A tryptophan, set in a helix rich in phenylalanine and tyrosine, is the most distinctive residue of the site on the target, a DUF4375 domain-containing protein from Paenibacillus. The binder is a 67-residue minibinder with three helices. All structures and binding outcomes here come from computation, not measurement.

Target sequence: MLTKIKEEELMYDNIAWICIMPFILKIQGKSMETKFDLYWKLNDGQRGLYMFYSYHNHTKSIFEFFWFAFYFMSEVRSWIGLKNGMSFFNEPEIINIYEELETLIESKYKSVDGTWLKASPSDIEKDKELFVSVNKLYIRYNTQVPHTIKEMNSYIRNHKEEFIEFE

Starting binder: MESLAEFIRRAAKEYGPEKAREALADYFLDQFDRYVENGESATAEQLEEFSDQFSDYFRELRDALEE

Co-folded model of the target and the binder:
């Protein structure tokens, strides 16, 4: 299942988003069954885009960046999906950020026996050391994301048959 | 009628647990997006309220994936 685009859109700076946006938006508000049925049909590159933008679209503040990372790691245990997606695109720089954030959150919230403590979004307001560490990663993340998107755009342009049908 | 937990167990068996976790993460993000409404950045207070309202529900569904 491929995204239909106009020829001119291929060279847009947001072509990676254009390629996955219809799948993300099409299943908003749908049943879990509908979401699973669509998600299963995506190829590896499409799932990589899906995971990237699912998380990235929820990082508009340091609180979202922190808490949704904890959520992906602890509640649904899908953080590895982000790293696998970026591995597909050969994006080690953002994988390093994901891994450092994972190590930081595990050190604070994962007990020795492997159980997860509950993180509050307000924890970074109460713990200055945590805030400083998370904020350093958030700055790196926001600096890196435009580069990662450019590399995904390049991959898409070189592998159009995996993402695109022209109108 | 199949419960959500029963559906998730079946889906993990049919599609593999990794893909099921990814789709479940998206389902919960969709619930959050509906909770905030305006597409604006969520405040720490809004995230806290969402987390408090749904934490037991999230754990139930996650636990179903791991069974």
């Amino acid at each position: 299942m491929l995204t239909k685009i106009k020829e001119e859109e291929l060279m847009y700076d947001n072509i990676a988003w254009i390629c996955i946006m219809p799948f993300i938006l099409k299943i908003q508000g749908k049943s879990m069954e509908t979401k699973f049925d669509l998600y299963w049909k995506l190829n590896d590159g499409q799932r990589g885009l899906y995971m990237f933008y699912s998380y990235h679209n929820h990082t508009k503040s340091i609180f979202e960046f922190f808490w949704f990372a904890f959520y992906f790691m602890s509640e649904v245990r899908s953080w590895i999906g982000l790293k696998n997606g970026m591995s597909f695109f050969n994006e080690p720089e953002i994988i390093n950020i994901y891994e450092e954030l994972e190590t930081l959150i595990e050190s604070k919230y994962k007990s020795v026996d492997g159980t997860w403590l509950k993180a509050s979004p307000s924890d970074i307001e109460k713990d200055k050391e945590l805030f400083v560490s998370v904020n350093k990663l958030y700055i790196r993340y926001n600096t890196q994301v435009p580069h990662t998107i450019k590399e995904m755009n390049s991959y898409i342009r070189n592998h159009k048959e995996e993402f695109i049908e022209f109108e | 009628m199949e419960s959500l937990a029963e559906f998730i167990r079946r889906a993990a068996k049919e599609y593999g647990p990794e893909k099921a976790r990814e789709a479940l993460a998206d389902y919960f993000l969709d619930q959050f997006d509906r909770y905030v409404e305006n597409g604006e950045s969520a405040t720490a207070e809004q995230l806290e309220e969402f987390s408090d309202q749904f934490s037991d529900y999230f754990r139930e569904l996650r636990d179903a994936l791991e069974e």

Each round makes substitutions in the baseline, the best binder so far, and is compared with it. Substitutions come in groups, so their individual roles are inferred.

## Round 1

F28N, F32Y and L61M decrease predicted affinity. In helix 2, N28 hydrogen-bonds to target Y71 but gives up the phenylalanine's contact with target V76. Y32 keeps its neighbours and adds a hydrogen bond to target E64, while position 61 stays peripheral. The new bonds may not repay the cost of burying polar groups.

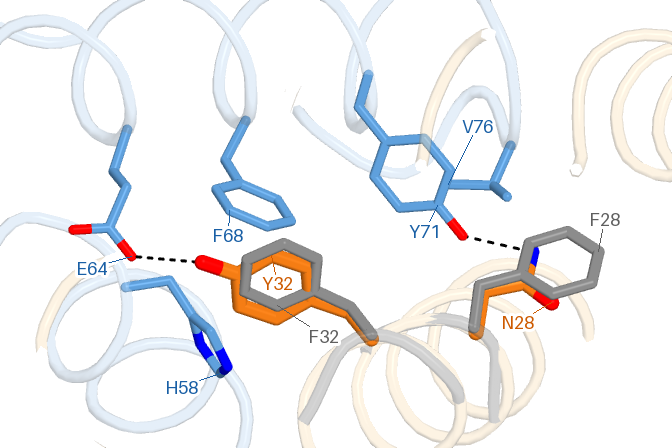
F32Y and F28N, with old side chains gray, new ones orange and target H58, E64, F68, Y71 and V76 blue. The close-ups each come from a single predicted structure, whose polar contacts are dashed; some don't hold up in repeat predictions, and the text doesn't count them.

## Round 2

With Y15F, E40P and R62K, the predicted effect is negative. No reliable binding arrangement emerges, so the cause is unclear. In the baseline, binder Y15 rests against target W40, loop residue E40 is marginal, and R62 forms a salt bridge with target E75.

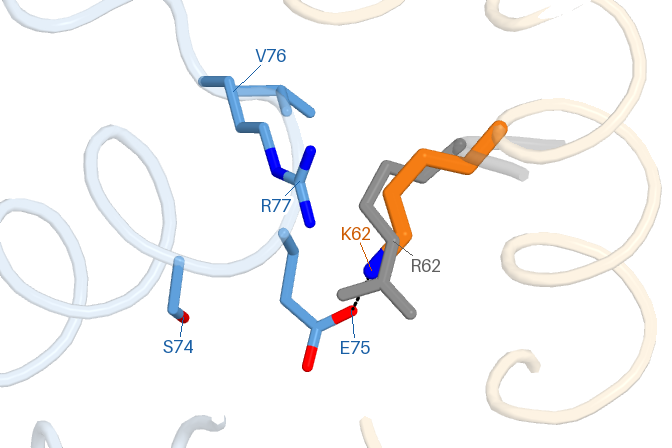
R62K beside target S74, E75, V76 and R77.

## Round 3

D26N, L47E and F58R are expected to reduce affinity. The complex cannot be modelled with confidence. The substitutions remove binder D26's salt bridge to target K35 and put charges at two hydrophobic contacts: position 47, among target F63, W67 and F68, and position 58, against target Y71. Any of these could be costly.

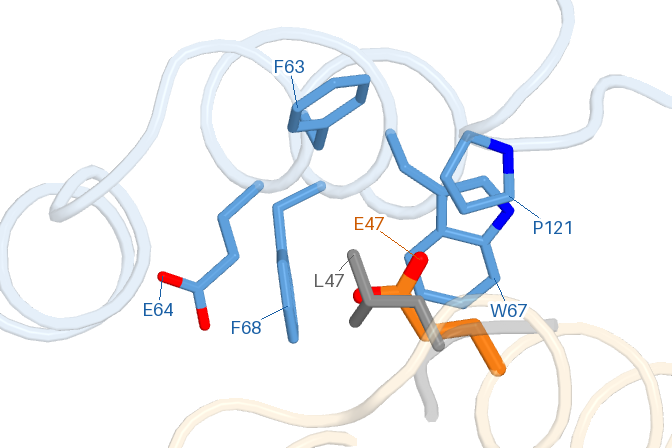
L47E with target F63, E64, W67, F68 and P121.

## Round 4

F7L and L47H leave predicted affinity essentially unchanged, and the baseline stands. L7 preserves helix 1's contacts with target M32, E33 and F36. H47 loses target F63 and E64 but still meets W67, F68 and P121, suggesting that a ring able to remain uncharged is tolerated here.

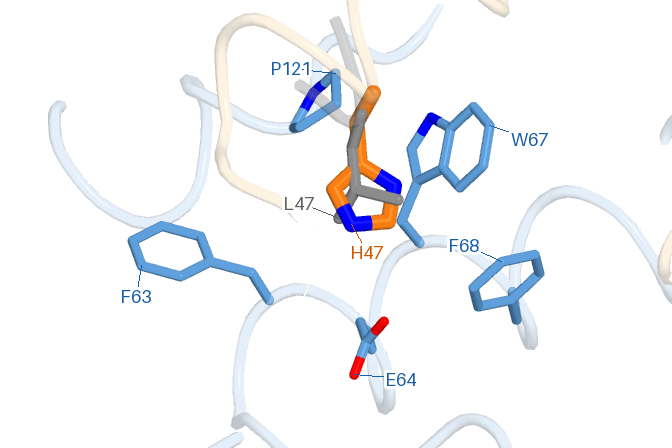
L47H with target F63, E64, W67, F68 and P121.

## Round 5

S41P, E48N and R59S increase predicted affinity greatly, and all enter the baseline. N48, in helix 3, keeps the hydrogen bond to target S120 and adds one to S122. P41 still touches target K60 and may stiffen the binder's loop; position 59 has no consistent partner before or after. Binder E22 also gains a salt bridge to target R47. No single change can be credited.

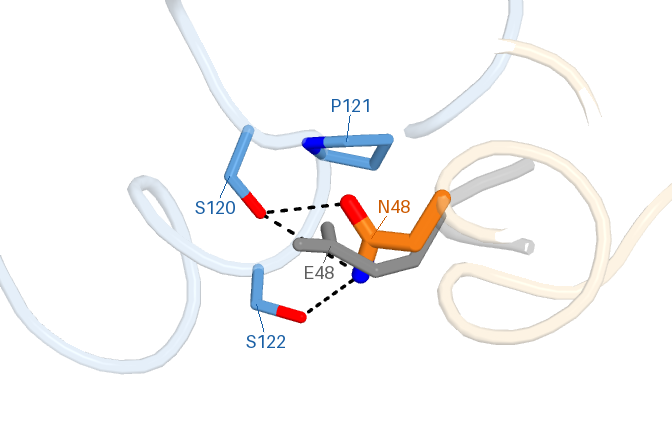
E48N beside target S120, P121 and S122.

## Round 6

The predicted effect of D33S, A44M and E66L is strongly negative. S33 loses the hydrogen bond to target H58, and L66 the salt bridge to target R77. M44 extends to target S122 and E125, while binder N48 loses its bond to S122. The added bulk apparently fails to replace these polar interactions.

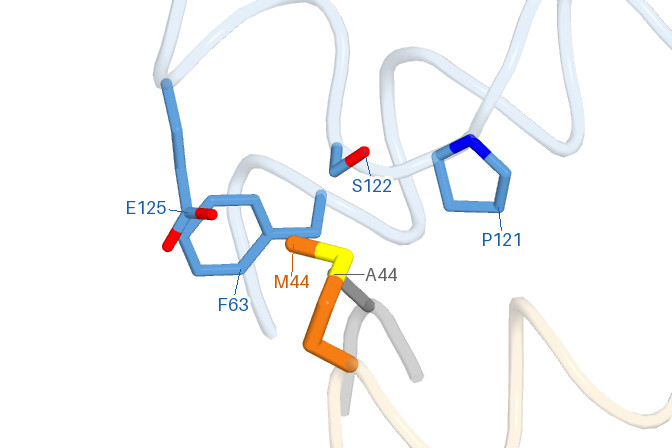
A44M with target F63, P121, S122 and E125.

## Round 7

F7Q, I8F and R62S are expected to enhance affinity and are carried forward. Q7 retains only target M32, F8 grazes target F36, and S62 gives up the salt bridge to target E75. These contacts do not explain the gain. Relief of repulsion between binder R62 and target R77 may help, as may new contacts from binder Y15 to target D37 and binder L65 to target V76 and R77.

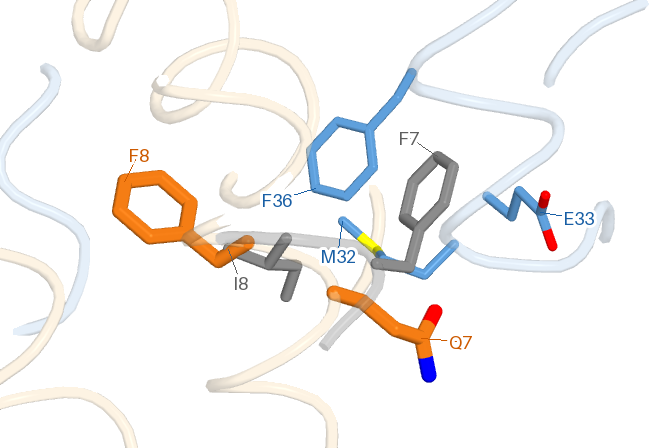
F7Q and I8F near target M32, E33 and F36.

## Round 8

Predicted affinity decreases sharply with E18D, L24F and L47R. The model finds no dependable placement for the binder. R47 brings a long, charged side chain to the target's aromatic cluster around W67, and F24 may crowd the leucine's former partners, target M32 and V76. Binder E18 makes only slight contact to begin with.

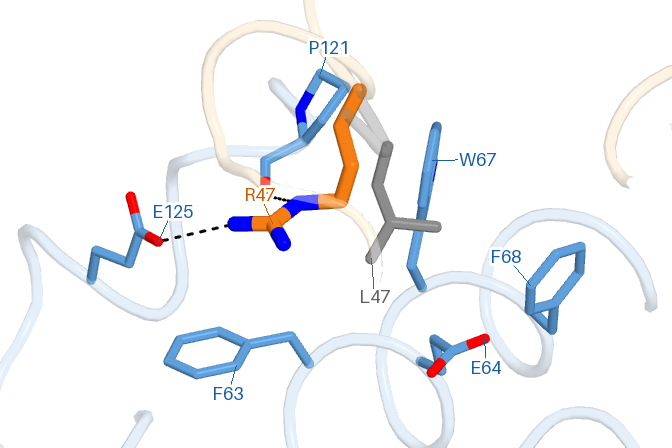
L47R with target F63, E64, W67, F68, P121 and E125.

## Round 9

Y27A, F28L and L29W have a negative predicted effect. A27 loses target K35, L28 trades target V76 for F68 and F72, and W29 no longer meets target Y71. Binder A25 also loses its backbone hydrogen bond to Y71, so the bulky tryptophan may be shifting helix 2.

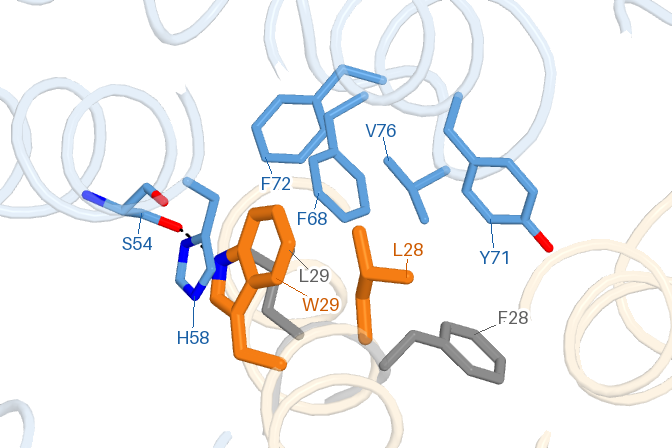
L29W and F28L with target S54, H58, F68, Y71, F72 and V76.

## Round 10

F28M, L29I and F32Y are expected to reduce affinity substantially. M28 adds target F68 and F72, and Y32 again bonds to target E64, but I29 loses target S54 and Y71. Isoleucine's branch near the backbone may fit less well than leucine's. F32Y, shared with round 1, is another possible cause.

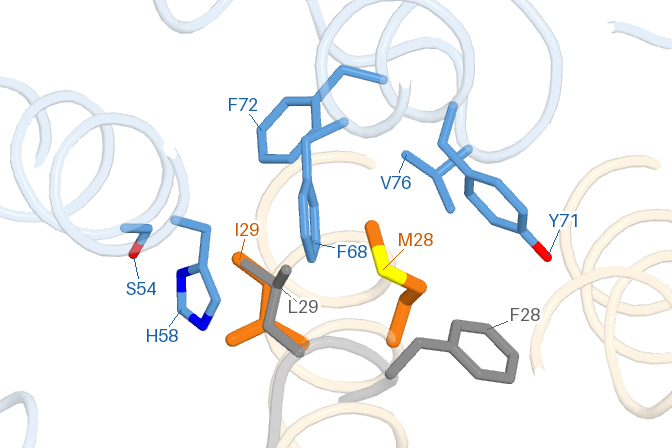
L29I and F28M with target S54, H58, F68, Y71, F72 and V76.

## Round 11

E22K, D26N and L47V produce a large decrease in predicted affinity. The binder's position becomes uncertain. K22 reverses the charge of a residue that hydrogen-bonds to target Y39 and lies near target R47. N26 cannot form the salt bridge to target K35, and V47 may be too short for the aromatic cluster.

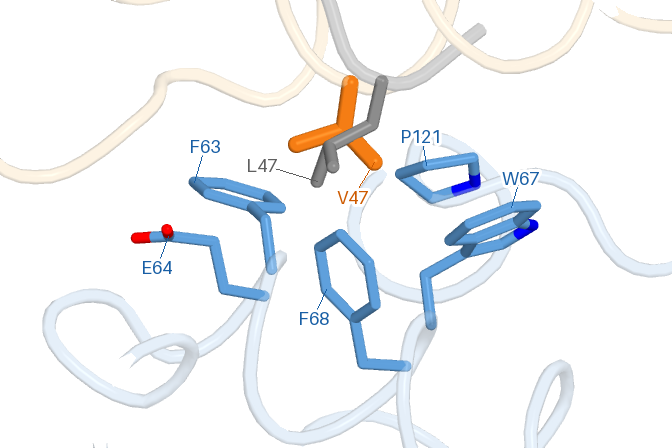
L47V with target F63, E64, W67, F68 and P121.

## Round 12

For Y15V and L29F, the predicted effect is negative. V15 still touches target W40 but cannot hydrogen-bond to target D37. F29 exchanges target Y71 for Y55, and binder A25 loses its contacts with target Y71 and V76. As in round 9, a ring at position 29 may unsettle the helix.

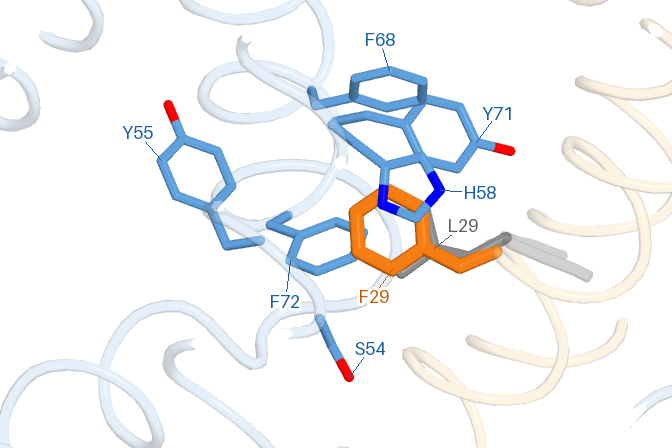
L29F with target S54, Y55, H58, F68, Y71 and F72.

## Round 13

Q7Y, D30N and A42T are expected to reduce affinity markedly. Y7 shifts from target M32 to F36 and W40 as other helix 1 contacts disappear, and T42 adds a hydrogen bond to target E64. N30 loses both the salt bridge to target K35 and the bond to the target's G29 backbone, a plausible source of the decline.

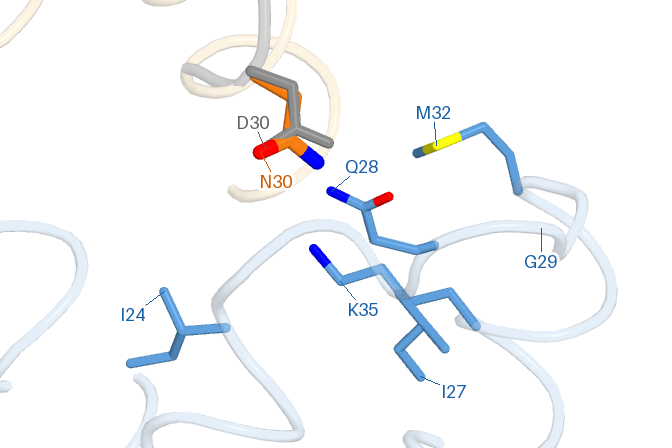
D30N with target I24, I27, Q28, G29, M32 and K35.

## Round 14

A23L and F28V increase predicted affinity and join the baseline. L23 keeps the alanine's partners, target F36 and Y39, and also reaches K35 and W40, probably filling spare hydrophobic space. V28 keeps target Y71 but loses V76. Leucine's wider reach is the simpler explanation, although neither substitution is tested alone.

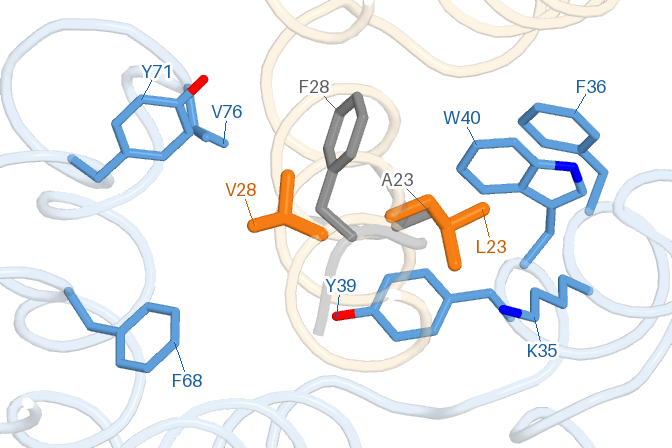
A23L and F28V with target K35, F36, Y39, W40, F68, Y71 and V76.

## Round 15

With K19F, L23V and F58L, predicted affinity decreases steeply. F19 leaves the like-charged target R47 and lies against F36, Y39 and W40. However, V23 falls short of target W40, and L58 loses target Y71. The smaller side chains may leave both aromatic patches underfilled.

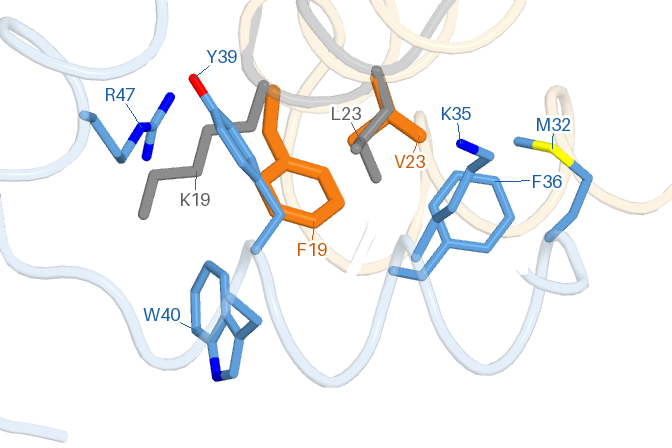
L23V and K19F with target M32, K35, F36, Y39, W40 and R47.

## Round 16

L29K, G39A and D52L have a strongly negative predicted effect. K29 keeps target S54 and H58 but loses F68 and F72, consistent with a charge being unsuited to that aromatic surface. A39 loses the loop's backbone hydrogen bond to target K60, which may depend on glycine's flexibility. Position 52 has little contact in either form.

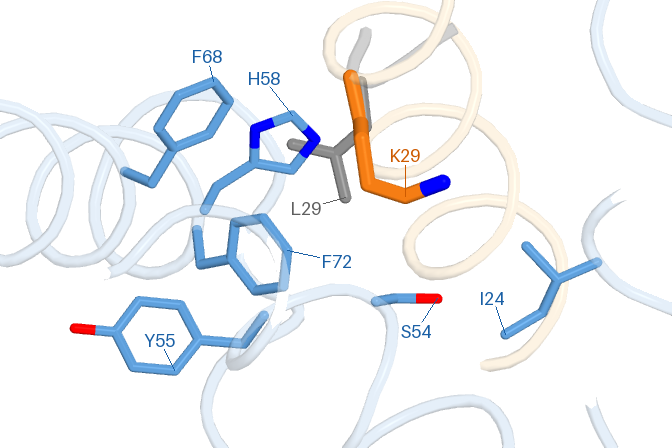
L29K with target I24, S54, Y55, H58, F68 and F72.

## Round 17

Y15H and K19F make no appreciable difference to predicted affinity and are not retained. H15 stays against target W40, and F19 repeats its contacts from round 15. That round's loss therefore more likely comes from L23V, F58L or both.

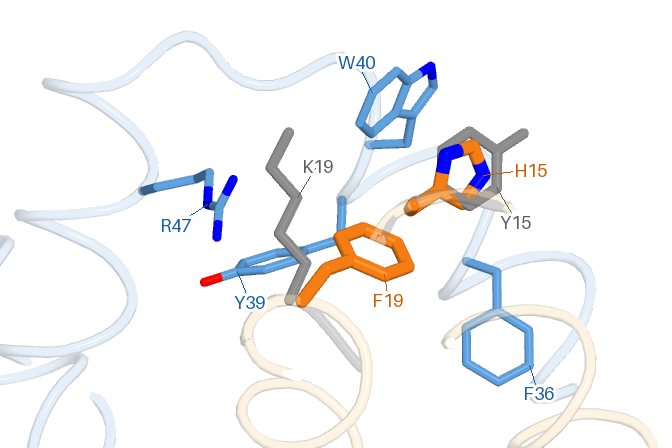
K19F and Y15H with target F36, Y39, W40 and R47.

## Final design

The best design is that of round 14, with predicted affinity far above the start. It carries F7Q, I8F, A23L, F28V, S41P, E48N, R59S and R62S.

Final binder: MESLAEQFRRAAKEYGPEKARELLADYVLDQFDRYVENGEPATAEQLNEFSDQFSDYFSELSDALEE

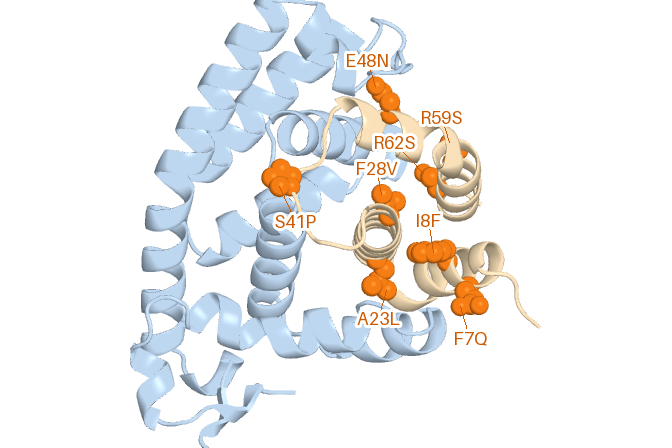
The final complex, with the target pale blue, the binder pale orange and side chains that differ from the start as orange spheres.

## What the predictions favor

The predictions favor nonpolar side chains of suitable size against the target's aromatic residues: binder L23 at target F36, Y39 and W40; L29 at target F68 and F72; L47 at target F63, W67 and F68; and F58 at target Y71. Histidine appears tolerated at binder position 47, and valine suffices at 28.

Polar partners surround these contacts. The favored designs pair binder D26 and D30 with target K35, E22 with target Y39 and R47, D33 with target H58, and E66 with target R77. Binder N48 bonds to target S120 and S122, and a loop containing G39 and P41 lies along target K60.

Although no substitution is tested alone, the predictions argue against charges at binder positions 29, 47 and 58, rings or isoleucine at 29, smaller side chains at 23 and 58, and loss of the acids facing the target's basic residues. An extra hydrogen bond, such as binder Y32 makes to target E64, does not ensure higher predicted affinity.